A threonine near the end of a helix offers both its side chain and its backbone to the binder at this site. It belongs to the target, a FadR family transcriptional regulator from Nordella sp. HKS 07. The starting design, an 89-residue minibinder, gathers its helices around this threonine and lays a strand alongside a nearby target strand.

Target sequence: MRQVSERTARKSKVKLQAIAGALQPVNAGVAQSVVEQILDLVRTGMLRSGDRLPSERELIEILNISRPSLREAIRALSTLGVVETHHGGGGLCHRP

Starting binder sequence: MSREELLREAERLSEAVFRIVMRPGPPDYSEIIRRYRRAHRIYRELGEEELAERYLRYIRRTERAIEEPEDSGDEDEIEVPEDVFEELQ

Co-folded model of the target and the binder:
């Protein structure tokens, strides 16, 4: 029983690391470039429904952008229906 | 109006929202919501209930994006929702 729980957690980390590795630093057109990269991951099937993106802190480091620029990109993606944000990890909507 | 013409109009609406979002600076959220409402009406008229509900969810997400404070301080978790759409190009 514990092995199944640990294996599931390990698979989630592997998926998250693969997503992070497919993202690239941004040079110009910051928010738009982030939106394009995320859309490409969705189009290729790398990002699928229910997947988690790296945290805001991780994304800032991977993409080499400021927090306000990332926030603008996330807002744009949310408006496009590509991502959804959950405050402080309290959004365990899949439980019941 | 034919089924094909309605579908093409819905596609044009999605492309317009994408262009509004990709402009430099803050997006015109009123324009985005207007286009999503029109797409919702189109899919409802076509009997595509799942797609029509998806656009209602897009409207709600857009409204939340307007209302969220910029300096929350807490890190948010970012997920891909179940209704993710790949037709935006």
């Amino acid at each position: 029983m514990r092995q199944v729980s640990e294996r599931t957690a390990r698979k989630s980390k592997v998926k998250l690391q693969a997503i992070a590795g497919a993202l690239q630093p941004v040079n110009a057109g910051v928010a738009q470039s982030v939106v394009e990269q995320i859309l490409d991951l969705v189009r290729t099937g790398m990002l699928r429904s229910g997947d988690r993106l790296p945290s805001e802190r991780e994304l800032i480091e991977i993409l080499n952008i400021s927090r306000p620029s990332l926030r603008e990109a996330i807002r744009a993606l949310s408006t496009l229906g590509v991502v959804e944000t959950h405050h402080g990890g309290g959004g365990l909507c899949h439980r019941p | 109006m034919s089924r094909e013409e309605l579908l093409r109009e819905a596609e044009r609406l999605s492309e317009a929202v994408f262009r509004i979002v990709m402009r430099p600076g803050p997006p015109d959220y009123s324009e985005i919501i207007r286009r999503y409402r029109r797409a919702h009406r189109i899919y409802r008229e076509l009997g595509e209930e799942e797609l029509a509900e998806r656009y209602l969810r897009y409207i709600r997400r857009t409204e939340r994006a307007i209302e969220e404070p910029e300096d929350s301080g807490d890190e948010d978790e970012i997920e891909v929702p179940e209704d993710v759409f790949e037709e935006l190009q």

Structures and outcomes alike are computed rather than measured, and each change in binding reflects how a structure prediction model rates that variant's interface. Every variant is made from the best design so far, called the parent.

## Variant 1: Y36E

Problem: Binder Y36, on helix 2, hydrogen-bonds to the backbone of that threonine, target T79. Can glutamate take its place?

Solution: The variant ranks far worse, and the complex cannot be modelled with confidence. Glutamate is shorter and normally cannot donate a hydrogen bond as tyrosine does, so it probably loses the link while putting charge into a packed region.

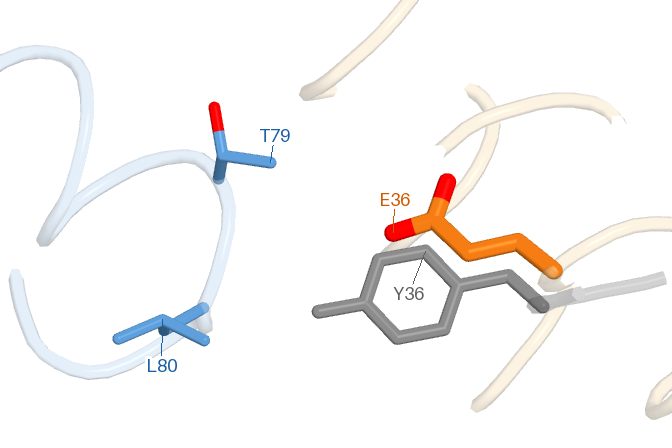
Y36E beside target T79 and L80, with the old side chain gray, the new one orange and target residues blue. The close-ups each come from a single predicted structure, whose polar contacts are dashed; a bond that most other predictions lack is treated as absent in the text.

## Variant 2: V17M

Problem: V17, on binder helix 1, only grazes target L80. What happens with a longer methionine?

Solution: The result is a predicted loss, with no reliable placement of the binder. Methionine may crowd the helices, but no contacts are available to confirm this.

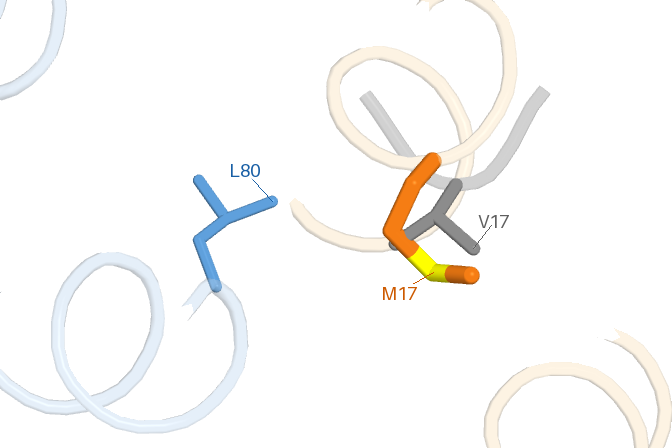
V17M near target L80.

## Variant 3: E79R

Problem: On the binder strand, E79 pairs with the backbone of target E84, rests against R52 and H86, and hydrogen-bonds to H86. Does reversing its charge matter?

Solution: The ranking is about the same. Arginine keeps the pairing and packing and trades the H86 bond for one to the target G50 backbone, though it sits near the positive R52. Backbone pairing seems to matter more than charge here.

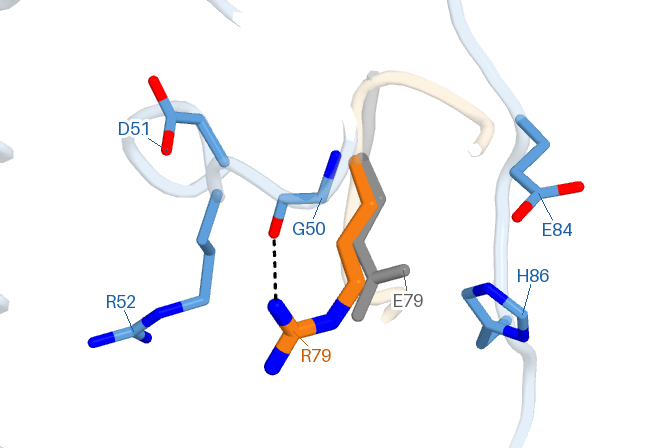
E79R among target G50, D51, R52, E84 and H86.

## Variant 4: P81S

Problem: Just past the binder strand, P81 lies against target V82 and V83. What does serine do here?

Solution: It ranks better, and P81S enters the parent. Serine forms a backbone hydrogen bond with target V82, packs against V83 and E84, and hydrogen-bonds to E84. Unlike proline it has a backbone NH, which probably lets the strand pairing extend.

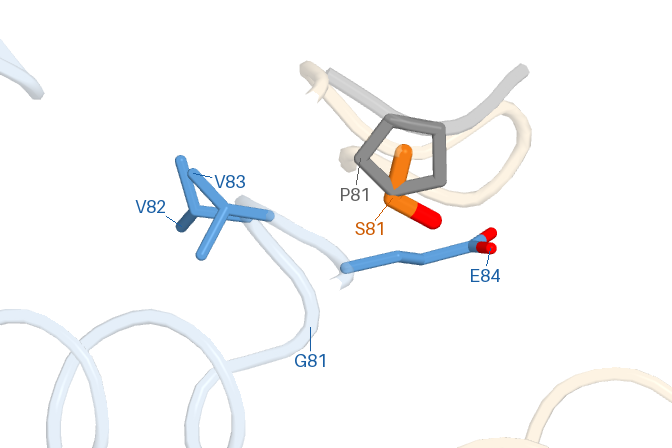
P81S alongside target G81, V82, V83 and E84.

## Variant 5: E75D and S81A

Problem: Binder loop residue E75 touches target E56 and holds R57 by a salt bridge and a bond to its backbone, while binder S81 bonds to target V82 and E84. What if both side chains are trimmed?

Solution: Predicted binding holds level, so the parent stays. D75 forms salt bridges with target R57 and R67 but sits near the negative E56. A81 loses the E84 bond and keeps the backbone bond to V82. This suggests the serine hydroxyl is dispensable, although the two mutations could offset each other.

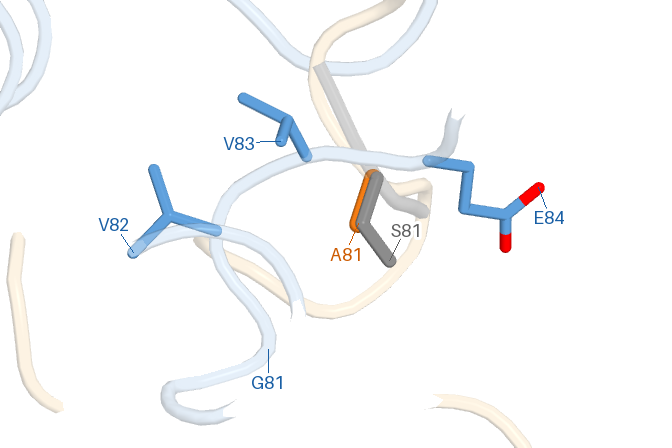
S81A alongside target G81, V82, V83 and E84.

## Variant 6: V80I

Problem: Binder strand residue V80 nestles against target L47, R48, S49 and D51, with backbone bonds to G50 and D51. How does the slightly larger isoleucine fare?

Solution: It ties with the parent and is not kept. The backbone bonds and most packing persist, so the target loop apparently accepts either branched side chain.

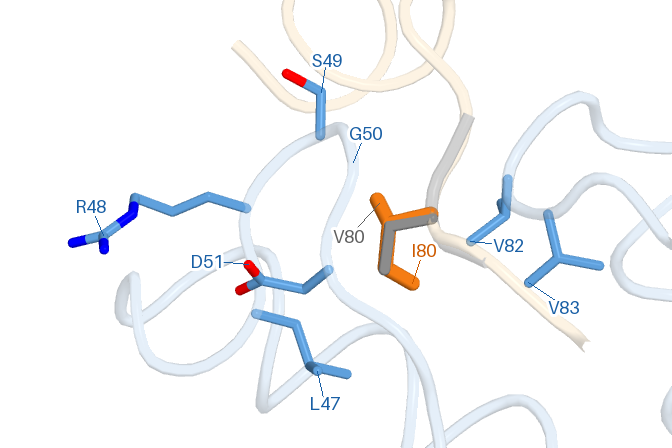
V80I with target L47 through D51, V82 and V83.

## Variant 7: D74E

Problem: In a binder loop, D74 brushes target R67, R71 and G88. Does a longer acid change anything?

Solution: There is no clear predicted gain or loss. E74 makes a hydrogen bond involving backbone with target R67 but no salt bridge, so the extra reach seems to go unused.

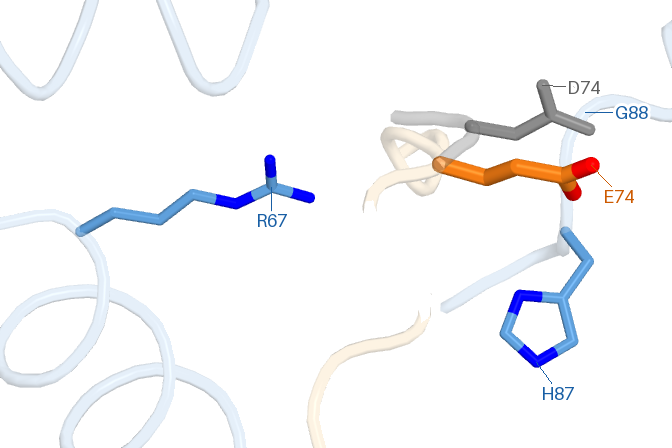
D74E near target R67, H87 and G88.

## Variant 8: Y29M

Problem: Y29, on binder helix 2, makes only glancing contact with target R75 and T79. Can methionine stand in?

Solution: This variant is a poorer predicted binder. M29 has no consistent target contact, and binder E75 loses its salt bridge to target R57. The aromatic ring may help position the binder, since its direct contacts hardly explain the loss.

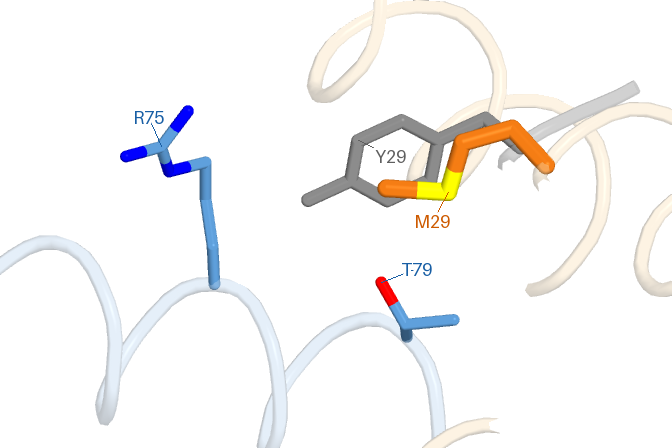
Y29M near target R75 and T79.

## Variant 9: A65V

Problem: A65, on binder helix 3, has a backbone hydrogen bond to target R75. What follows from enlarging it to valine?

Solution: A predicted gain follows, and A65V is carried forward. Valine keeps the bond and also packs against R75, probably because its methyl groups suit the nonpolar stem of the arginine.

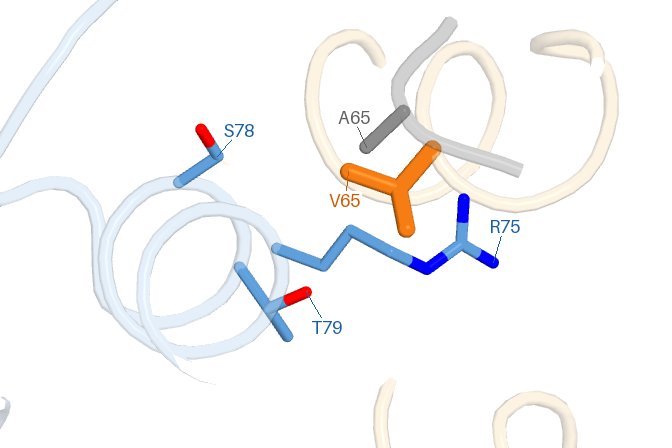
A65V beside target R75, S78 and T79.

## Variant 10: P24V

Problem: Binder loop residue P24 just reaches target Q32. Does exchanging its rigid ring for valine matter?

Solution: The ranking hardly moves. Valine touches Q32 just as lightly, which suggests a peripheral position.

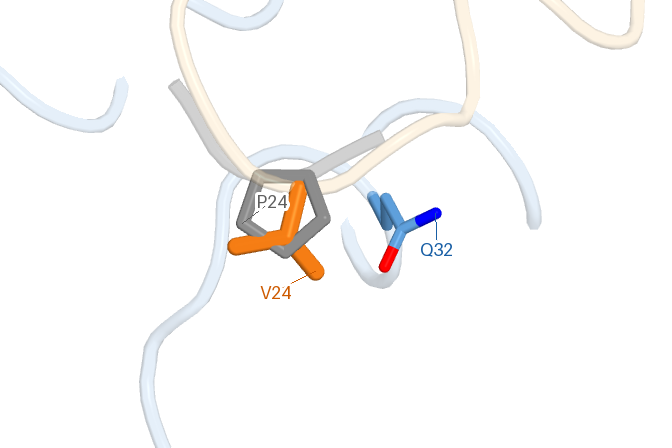
P24V near target Q32.

## Variant 11: V80H

Problem: Binder V80 sits against the target loop from L47 to D51. How does a polar histidine ring compare?

Solution: It ranks worse. H80 keeps the backbone bonds, reaches target V42 and V82, and hydrogen-bonds to the V82 backbone, but binder S81 stops packing against target V82 and V83. The ring may displace its neighbor or suit these largely nonpolar surroundings poorly.

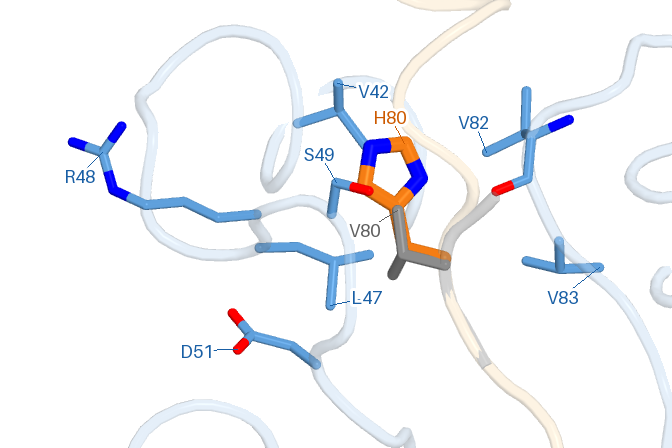
V80H among target V42, L47, R48, S49, D51, V82 and V83.

## Variant 12: F18W

Problem: F18, on binder helix 1, presses against target L39 and L80. What does a larger aromatic ring bring?

Solution: Tryptophan brings a predicted loss. It meets the same leucines, while binder M22 loses contact with target Q32, so the bulk may nudge helix 1 out of position.

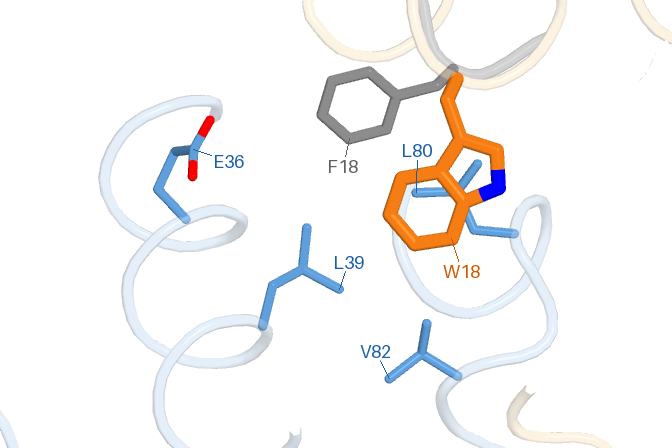
F18W with target E36, L39, L80 and V82.

## Variant 13: I78P and S81P

Problem: Binder strand residue I78 pairs with the backbone of target L53 and packs against L53, I74 and V83. Binder S81 pairs with target V82 and touches V82 through E84. What happens with proline at both?

Solution: The predicted loss is large. The binder shifts, both backbone bonds vanish, and P78 and P81 merely skim target R52 and E84, respectively. Proline's missing NH probably disrupts the pairing, though the loss cannot be divided between the mutations.

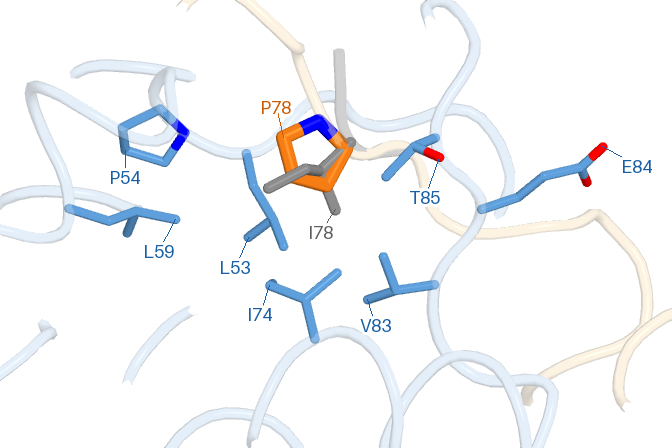
I78P among target L53, P54, L59, I74 and V83 through T85.

## Variant 14: E68M and D76P

Problem: In the binder loop before the strand, E68 grazes target R75 and H87. Binder D76 touches target T85, hydrogen-bonds to H87 and lies near the negative E56. What if methionine and proline replace these acids?

Solution: The variant ranks level with the parent. M68 gains a backbone hydrogen bond to target R75, while P76 keeps only packing against H87. Relief of charge repulsion may balance the lost contacts.

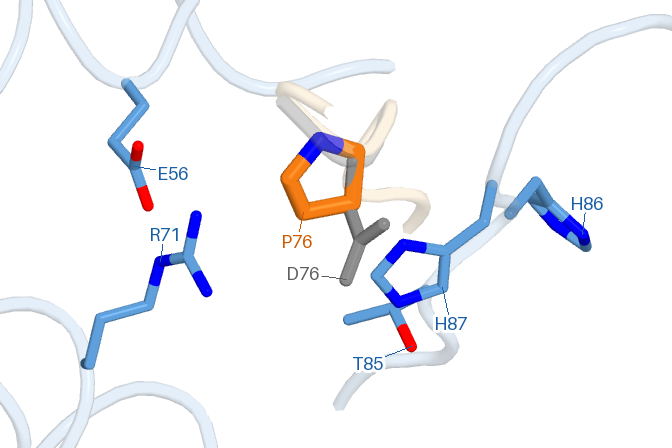
D76P with target E56, R71, T85, H86 and H87.

## Variant 15: V80I and F85P

Problem: Binder V80 lies along target L47 to D51, while F85, in the binder's tail, has no lasting target contact. How do isoleucine and proline fare together?

Solution: The variant is a far better predicted binder, and both mutations join the parent. I80 keeps the backbone bonds, P85 lightly touches target L80 and G81, and binder L88 moves from target L39 to L80. Proline may steer the tail into a more favorable path. V80I alone is neutral in an earlier parent, but F85P is not tested alone, so the gain may need both.

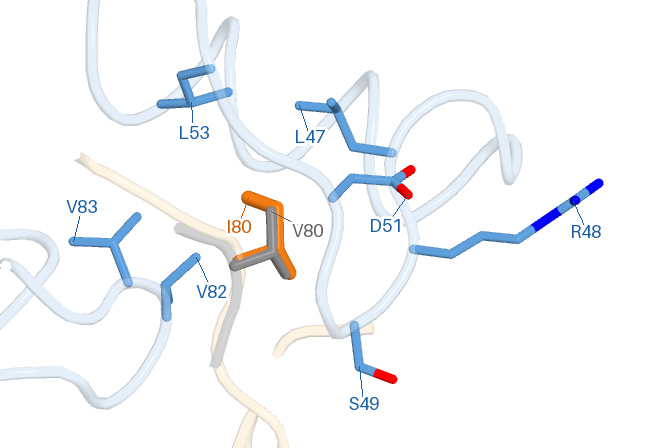
V80I with target L47, R48, S49, D51, L53, V82 and V83.

## Variant 16: I78V

Problem: Binder I78 pairs with target L53 and fits among L53, I74 and V83. What does shortening it to valine do?

Solution: Predicted binding is essentially unchanged, and I78 stays. Valine keeps the same bond and packing partners, so a smaller branched side chain appears sufficient.

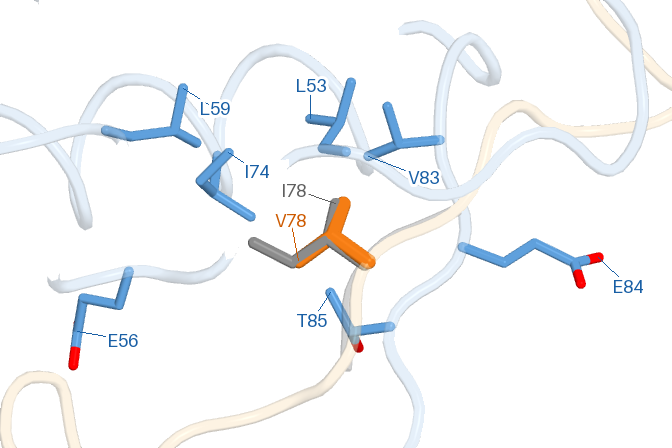
I78V among target L53, E56, L59, I74 and V83 through T85.

## Variant 17: R61N and E68N

Problem: R61, on binder helix 3, forms a salt bridge with target E84, and binder E68 brushes target R75 and H87. What if both become neutral asparagine?

Solution: The pair ranks about the same and is set aside. N61 only skims target S78 and G81, N68 gains a backbone bond to target R75, and binder S81 hydrogen-bonds to target E84. These bonds may compensate for the bridge.

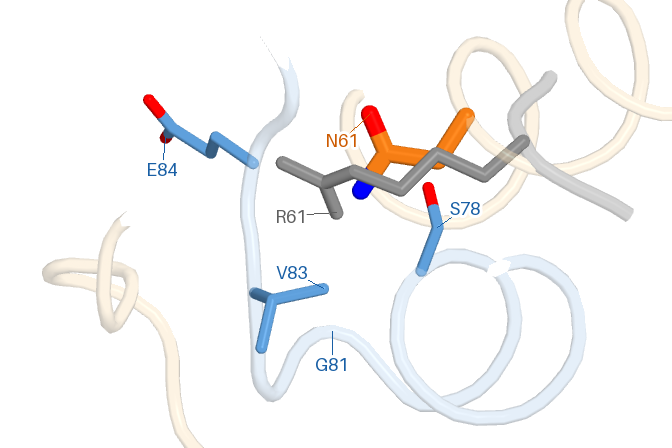
R61N near target S78, G81, V83 and E84.

## Variant 18: R61N

Problem: What happens when binder R61, the salt bridge partner of target E84, becomes asparagine on its own?

Solution: Again the ranking holds steady, and the parent stays. N61 makes the same faint contacts, and binder S81 again bonds to target E84. The bridge appears replaceable without help from E68N.

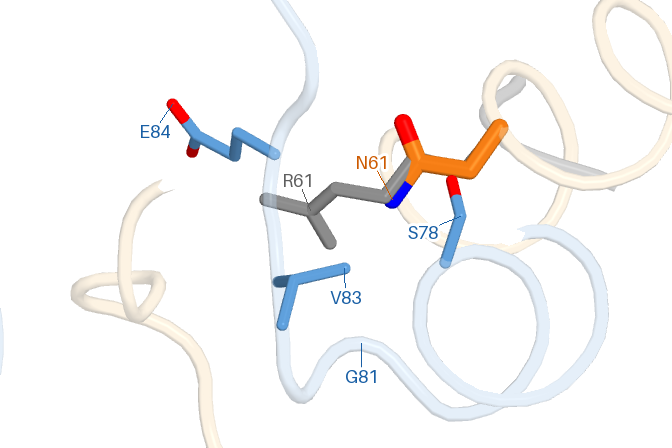
R61N alone, with target S78, G81, V83 and E84.

## What the target wants

The best design is variant 15, which carries A65V, V80I, P81S and F85P. It ranks far better than the start and has a confidently predicted interface.

Final binder sequence: MSREELLREAERLSEAVFRIVMRPGPPDYSEIIRRYRRAHRIYRELGEEELAERYLRYIRRTERVIEEPEDSGDEDEIEISEDVPEELQ

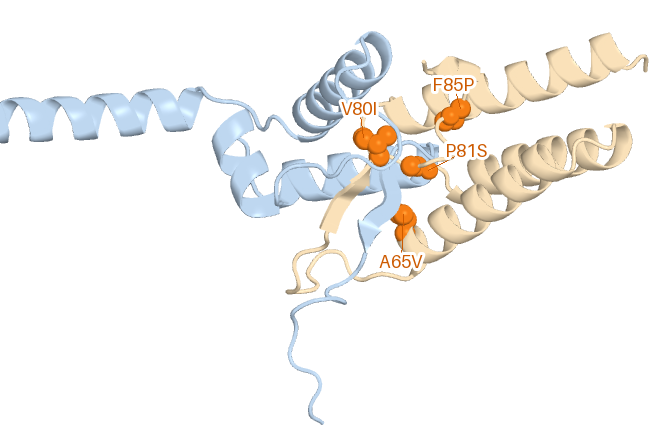
The final complex, with the target pale blue, the binder pale orange and side chains that differ from the start as orange spheres.

The predictions favor a binder strand whose backbone pairs with the target from position 77 through 81. Binder positions 78 and 80 suit valine or isoleucine, and 81 suits a small residue with a free NH, such as serine. Proline at 85 is favored in combination with I80.

On the binder helices, the predictions favor phenylalanine at 18 against target L39 and L80, tyrosine at 36 for the backbone of target T79, and valine at 65 against target R75. Binder V17 and Y29 are worth keeping despite their light contacts. Charge seems more negotiable, since binder positions 61, 68, 76 and 79 tolerate the changes tried.

The predictions argue against proline within the paired stretch, glutamate at 36, methionine at 17 or 29, tryptophan at 18 and histidine at 80.